The binder covers a surface of a Brevundimonas OmpR-family DNA-binding response regulator that comprises an exposed strand edge near the N terminus, the turn that follows it, a neighbouring helix face and the C-terminal segments. It is a 93-residue minibinder that meets this surface with two strands and two helices.

Target sequence: MENYLAAILTPAGKRRLDLTLTEFRILAHMVRTPLRVFSRSEIMQACFPNQSVLERTIDSHVSHLRRKLDAADAAGLLTNVRGVGYRLEAEV

Starting binder: QEQEQEEEEAEAAVALDYIYLKEKGGPPLVLFRGPAEKKLSKKQRRALRRNFRRAQRQLRRLERNGESKDEQSIYRRMVESYRERIKQQQQQQ

Folding the sequences together gives this model.
Amino acid sequence: MENYLAAILTPAGKRRLDLTLTEFRILAHMVRTPLRVFSRSEIMQACFPNQSVLERTIDSHVSHLRRKLDAADAAGLLTNVRGVGYRLEAEV
Amino acid sequence: QEQEQEEEEAEAAVALDYIYLKEKGGPPLVLFRGPAEKKLSKKQRRALRRNFRRAQRQLRRLERNGESKDEQSIYRRMVESYRERIKQQQQQQ
């Protein structure tokens, strides 16, 4: 196994998500507390500790992550809460 | 073409999907995503039973191959969730 794996498990089988490490870490952090709204600062502190990379790159990573989830039949799972941050919509 | 879309919509409406994340050396993280619909159409009930059978097939395959305890556990949960949902639909009358 690679250093990480992301997949959707469906009745038809496993569908692998081809995430970058950054995208994986953002998603993994958010999965621990579904429905919580995460600010950019919270995502940076949790996923990029001790790094000097900043801010607008978070939006780019989340945008790419969202597109990959939408393409894998998980549309609407990752949403932007205007003026606050990002959230996983884990409800049915 | 339209029938294919309608079947996809019915399957999506009753899908019980699990997002699975695993980092080497870490615990698996699992997010459950299931349907919100309480009442299902006739087409959706057929899709539910079809998904149940498909999930059972996946579980049996994984058990035979002796692969991934995490995936086996997730599919056992999926199968049980489908079984309960089907039981609820039968009692709805």

All structures and effects described here come from computational prediction, and none has been confirmed by experiment. Substitutions are always in the binder, and each variant is compared with the reference, the best design up to that point.

## Variant 1: Y20I+K22W

Y20I+K22W is expected to reduce affinity. Both positions lie in the binder's first strand and keep their backbone hydrogen bonds to target A7 and L5. Isoleucine retains the tyrosine's contact with target L9 but not L5, which the tryptophan now touches. The tryptophan may be a poor replacement for that packing, although the two effects cannot be separated.

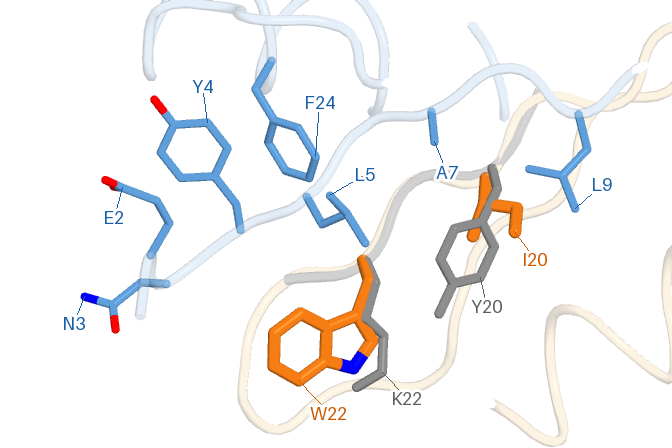
Y20I+K22W near target L5, A7 and L9, with old side chains gray, new ones orange and target residues blue. These views use one predicted model apiece and draw its polar contacts as dashes; the text goes by what most predictions agree on, which may be fewer bonds.

## Variant 2: K24E+L29V

Predicted binding is weaker with K24E+L29V. In the loop after the first strand, glutamate keeps the lysine's contacts with target N3 and adds a hydrogen bond. In the second strand, valine touches target V31 instead of A28 and R32, while binder Y20 loses target L9. The lost packing may outweigh the added bond.

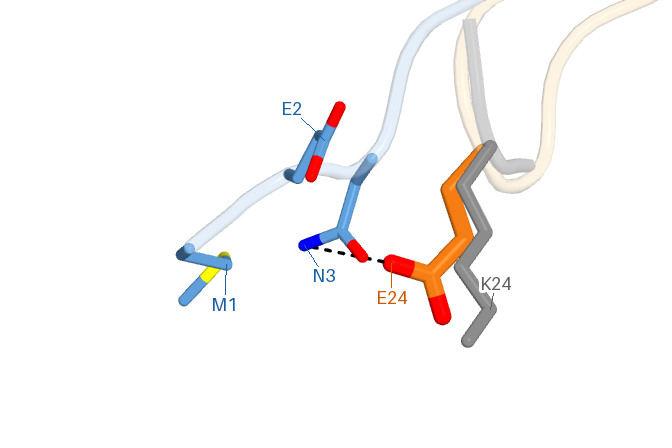
K24E beside target M1, E2 and N3.

## Variant 3: L21H

L21H is predicted to be strongly deleterious. The leucine projects from the first strand into a hydrophobic pocket formed by target A6, F24, L27, A28 and V31. With histidine, the binder cannot be placed reliably, probably because a polar ring is costly to bury there.

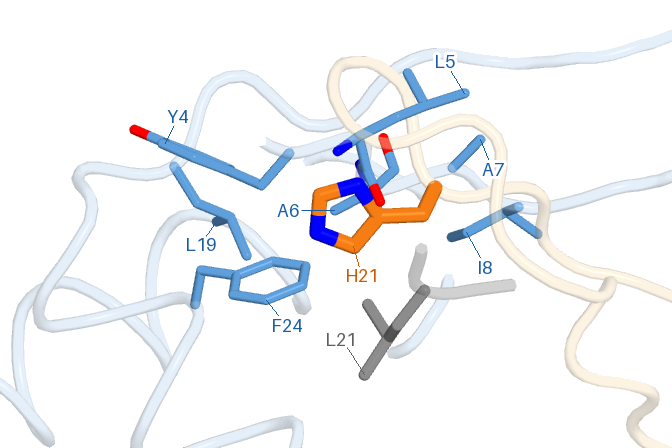
L21H, laid onto the earlier design's pose, near target A6, I8 and F24.

## Variant 4: L21T

The predicted effect of L21T is strongly negative. Threonine still touches target A6, F24 and L27 but falls short of A28 and V31, and binder L29 also loses target A28. A small side chain bearing a hydroxyl presumably leaves this nonpolar pocket underfilled.

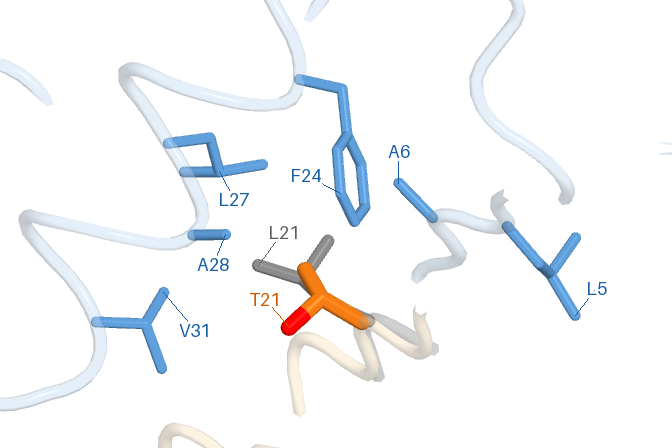
L21T among target A6, F24, L27, A28 and V31.

## Variant 5: N51T

N51T is predicted to be neutral. Either residue, in the binder's second helix, rests against target P11, so the position appears to tolerate a different small polar side chain. New contacts from binder A55 and Q58 to target P11 and A12 bring no clear gain, and the starting design remains the reference.

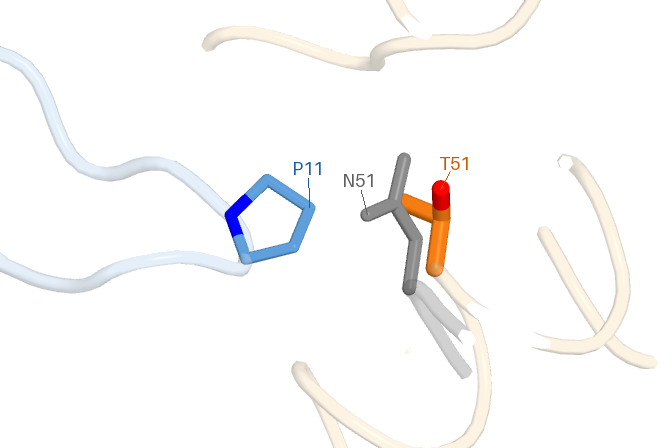
N51T next to target P11.

## Variant 6: L21I+R54E

L21I+R54E is inferior by the score. Isoleucine preserves most of the pocket contacts but loses target A6, and binder Y20 and L29 lose some packing. In the second helix, glutamate lies against target P11 as arginine does. Isoleucine's branching near the backbone may fit the pocket less well, but the charge reversal could also contribute.

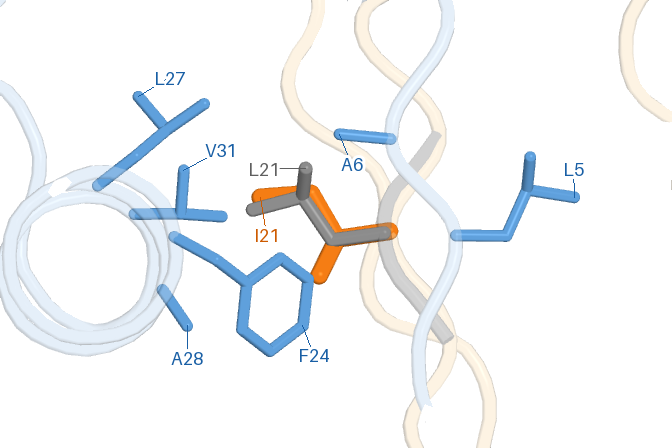
L21I among target A6, F24, L27, A28 and V31.

## Variant 7: K22V+M78A

K22V+M78A is expected to reduce affinity sharply. Valine keeps the backbone bond to target L5 and adds packing there. Methionine, in the binder's third helix, spans target L9, T10 and P11, whereas alanine makes no lasting contact. Losing this flexible hydrophobic cover is the likelier cause.

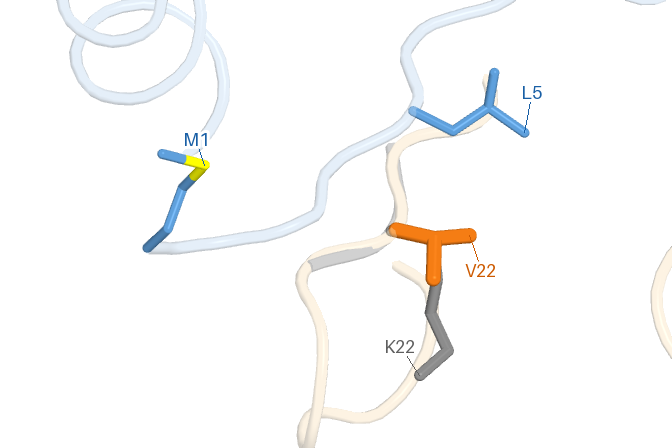
K22V beside target M1 and L5.

## Variant 8: P35H

The predicted effect of P35H is positive, and this variant becomes the reference. Neither side chain, in the loop after the second strand, touches the target consistently, so the contacts do not explain the gain.

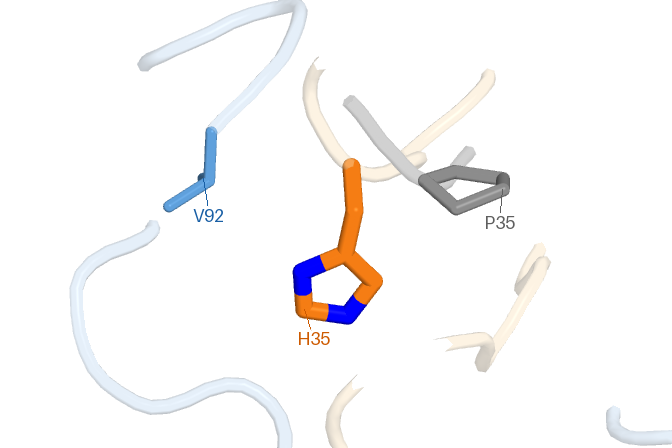
P35H near target V92.

## Variant 9: H35P+I74V

H35P+I74V is superior by the score and becomes the reference. Since proline returns to position 35, I74V is the only difference from the starting design and accounts for the gain over it. Both isoleucine and valine pack against target L9 from the third helix. The smaller residue may fit more comfortably, although the contacts show no difference.

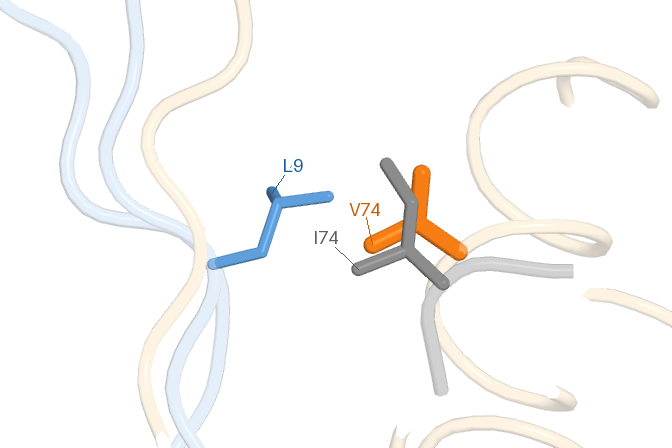
I74V against target L9.

## Variant 10: Y75W

Predicted binding is much weaker with Y75W. From the third helix, tyrosine packs against target L9 and T10 and hydrogen-bonds to the backbone of T10 and G13. Tryptophan packs on the same turn but forms neither bond, and binder D17 and I19 lose contact with target I8. The turn appears to need a well-placed hydroxyl more than extra aromatic surface.

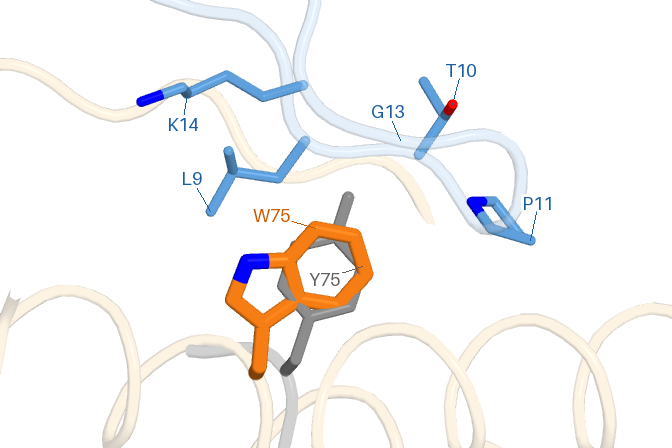
Y75W beside target L9, T10 and G13.

## Variant 11: R33K

R33K leaves predicted binding essentially unchanged and is not retained. Lysine, in the second strand, keeps the arginine's packing on target A74 and bonds to the backbone of D73 instead of A75. In this arrangement, either long, basic side chain seems able to engage the target loop.

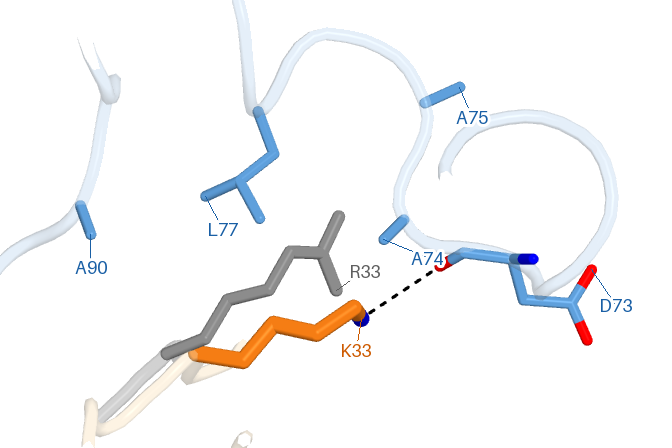
R33K near target D73, A74 and A75.

## Variant 12: D17Q+F32M

D17Q+F32M is expected to enhance affinity and becomes the reference. In the first strand, glutamine keeps contact with target I8, gives up T10 and bonds to the backbone of D73, near which aspartate's negative charge may be unwelcome. In the second strand, phenylalanine's packing on target E91 gives way to a glancing methionine contact with A90.

The neighbouring residues also shift. Binder L31 moves from target A90 to L88, and binder R33 and G34 gain hydrogen bonds to the backbone of target E89 and A90, respectively. This closer engagement of the C-terminal segment may explain the gain, but neither substitution can be credited alone.

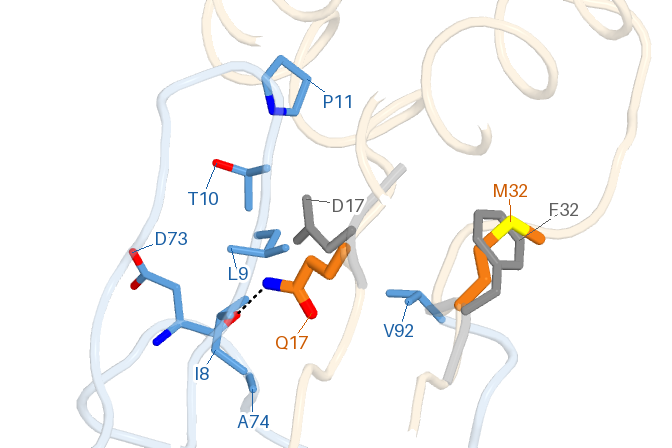
D17Q+F32M with target I8, T10, D73 and V92.

## Variant 13: E71D+Y75H

E71D+Y75H is predicted to be highly deleterious. In the third helix, aspartate keeps the salt bridge to target K14 but loses the glutamate's packing. Histidine only grazes target L9 and forms neither of the tyrosine's bonds to the turn, while binder Q58 and M78 also lose contacts there. Together with Y75W, this points to the loss of tyrosine as the probable main cause.

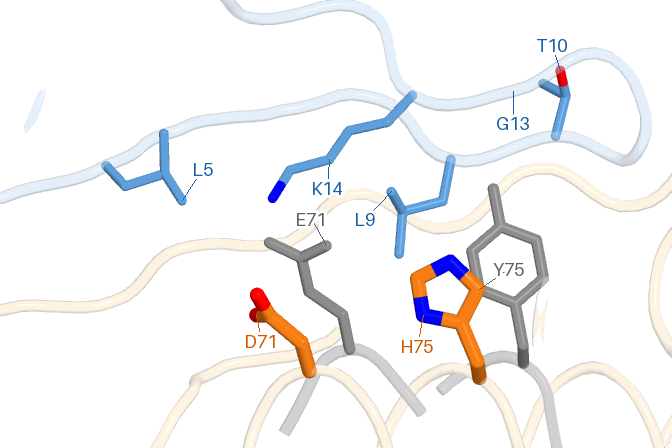
E71D+Y75H near target L9, T10, G13 and K14.

## Variant 14: A55R+Y82L

A55R+Y82L is far inferior by the score. Arginine in the second helix, like alanine, only brushes the target turn. Leucine in the third helix loses the tyrosine's packing on target P11, and binder L31 and R33 lose C-terminal contacts. Aromatic rings stack well on proline, so the missing ring may matter, though the bulky arginine could share responsibility.

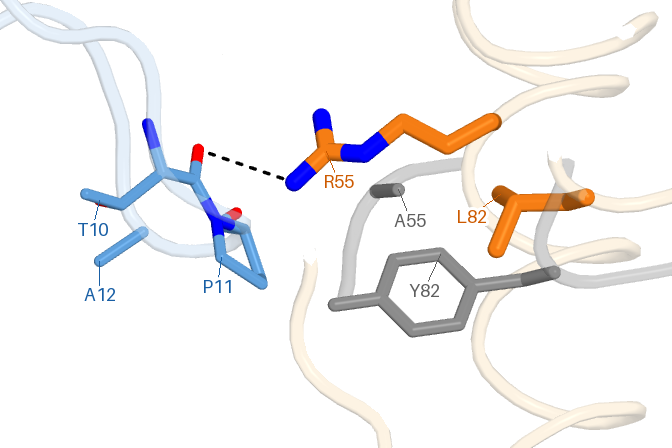
A55R+Y82L near target T10, P11 and A12.

## Variant 15: R33Y

R33Y is expected to reduce affinity substantially. In the current reference, arginine bonds to the backbone of target A75 and E89 and packs against L77, A90 and V92. Tyrosine keeps only the A75 and L77 contacts, and binder G34 loses its backbone bonds to target A90 and V92. A rigid ring seems unable to bridge these segments as the flexible arginine does.

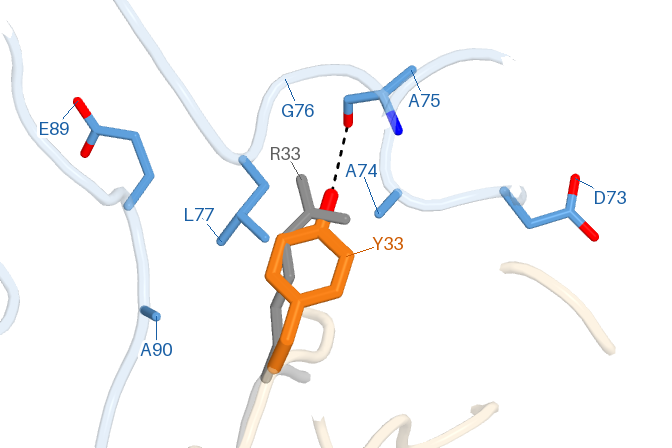
R33Y among target A75, L77, E89 and A90.

## Variant 16: K24R+E71R

The predicted effect of K24R+E71R is negative. Arginine at position 24 preserves the contacts with target N3. At position 71, it adds packing on target L9 but replaces the salt bridge to K14 with a like-charge pair. Repulsion is a plausible cause, alongside lost contacts from binder R33 and G34 to the target's C terminus.

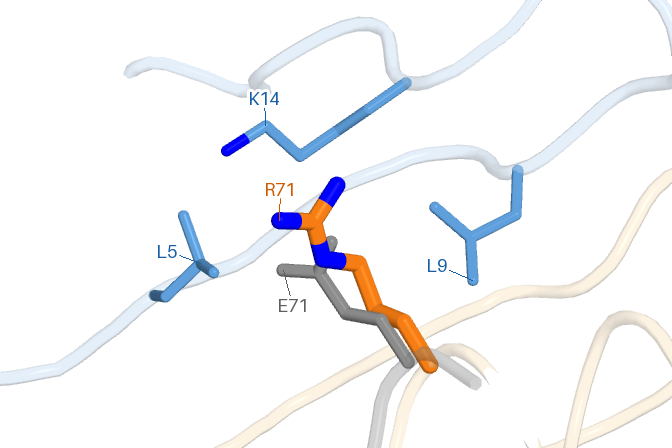
E71R near target L5, L9 and K14.

## Variant 17: Q17M+K22S

Predicted binding is weaker for Q17M+K22S. Methionine extends the glutamine's packing on target I8 to T10 and A74 but cannot form its bond to D73. Serine keeps the backbone pairing with target L5, while binder L31, R33 and G34 lose C-terminal contacts. The added nonpolar surface may not repay the lost hydrogen bonds.

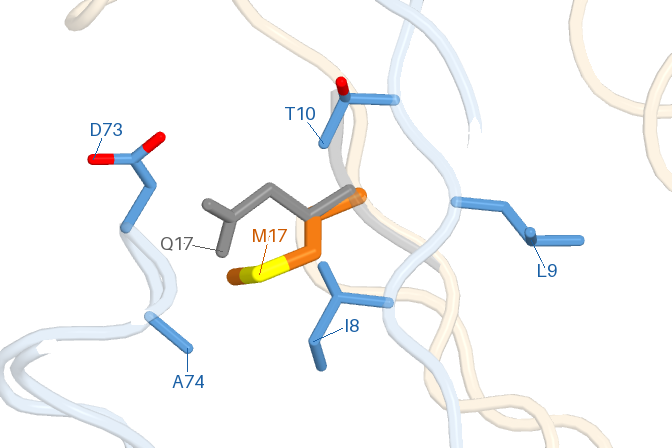
Q17M near target I8, T10, D73 and A74.

## Variant 18: V30K+P35G

V30K+P35G is predicted to be deleterious. Valine in the second strand and proline in the following loop lightly touch target V31 and V92, respectively, and neither replacement holds a contact. Binder R33 and G34 lose their bonds to target E89 and A90. Glycine may loosen the loop, although the histidine result shows that proline itself is not essential.

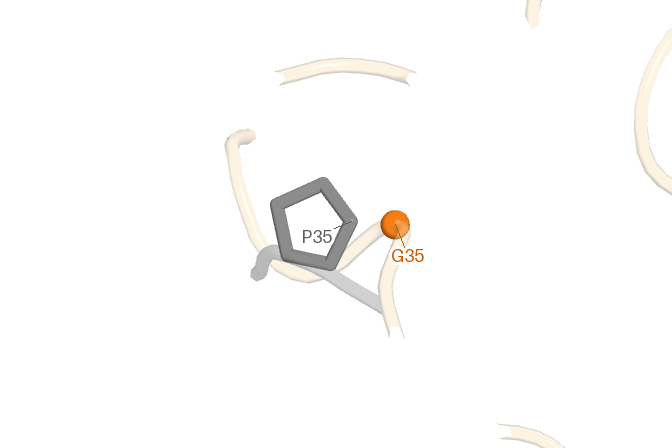
P35G, with the old binder laid onto the new pose and no target residue close enough to be drawn.

## Variant 19: A36M+E71D

A36M+E71D is expected to reduce affinity. Methionine in the loop touches target E91 less closely than alanine does. Aspartate keeps the salt bridge and packing with target K14 and adds L9, so it shows no obvious defect. Binder Y20, L31 and R33 lose contacts while others form around the C terminus, leaving the cause uncertain.

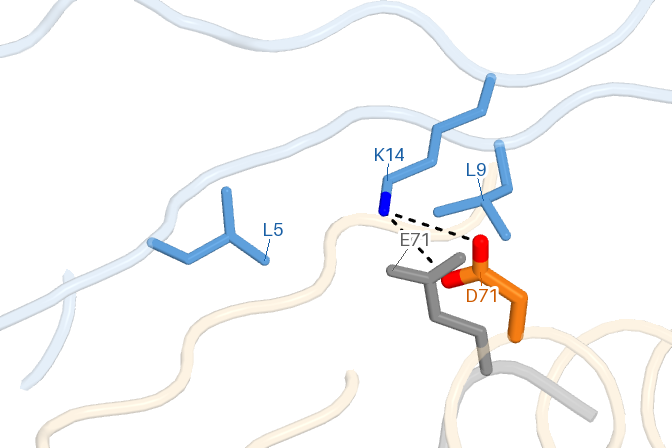
E71D near target L5, L9 and K14.

## What the predictions favor

The best design is variant 12, which carries D17Q+F32M+I74V and has much stronger predicted binding than the starting design, with a confidently modelled interface.

Final binder: QEQEQEEEEAEAAVALQYIYLKEKGGPPLVLMRGPAEKKLSKKQRRALRRNFRRAQRQLRRLERNGESKDEQSVYRRMVESYRERIKQQQQQQ

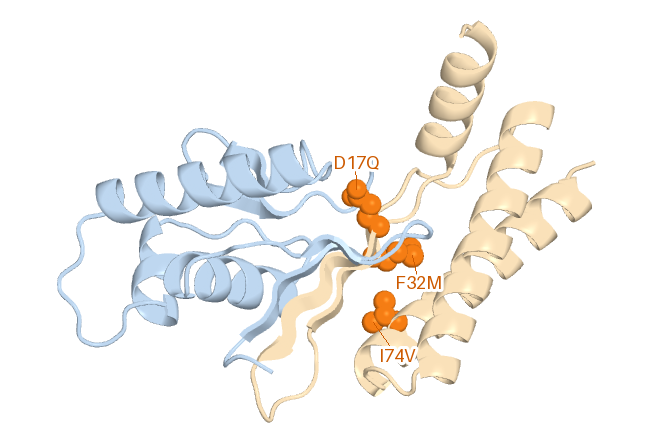
The final complex, with the target pale blue, the binder pale orange and side chains that differ from the start shown as orange spheres.

The predictions favor a binder strand that pairs with the backbone of target L5, A7 and L9 and places leucine at position 21 in the pocket around target F24. At the target's L9–G13 turn, they favor binder Y75 for its ring and hydroxyl, with the compact V74 alongside. Paired substitutions also support, less directly, a long hydrophobic residue at binder position 78, an aromatic ring at 82 against target P11 and glutamate at 71 opposite target K14.

Toward the target's C terminus, the preferred arrangement combines binder Q17 and M32 with a long, basic residue at 33 and backbone bonds from G34. The changes to avoid are polar or undersized residues at binder position 21, other aromatics at 75, tyrosine at 33 and, probably, positive charge facing target K14.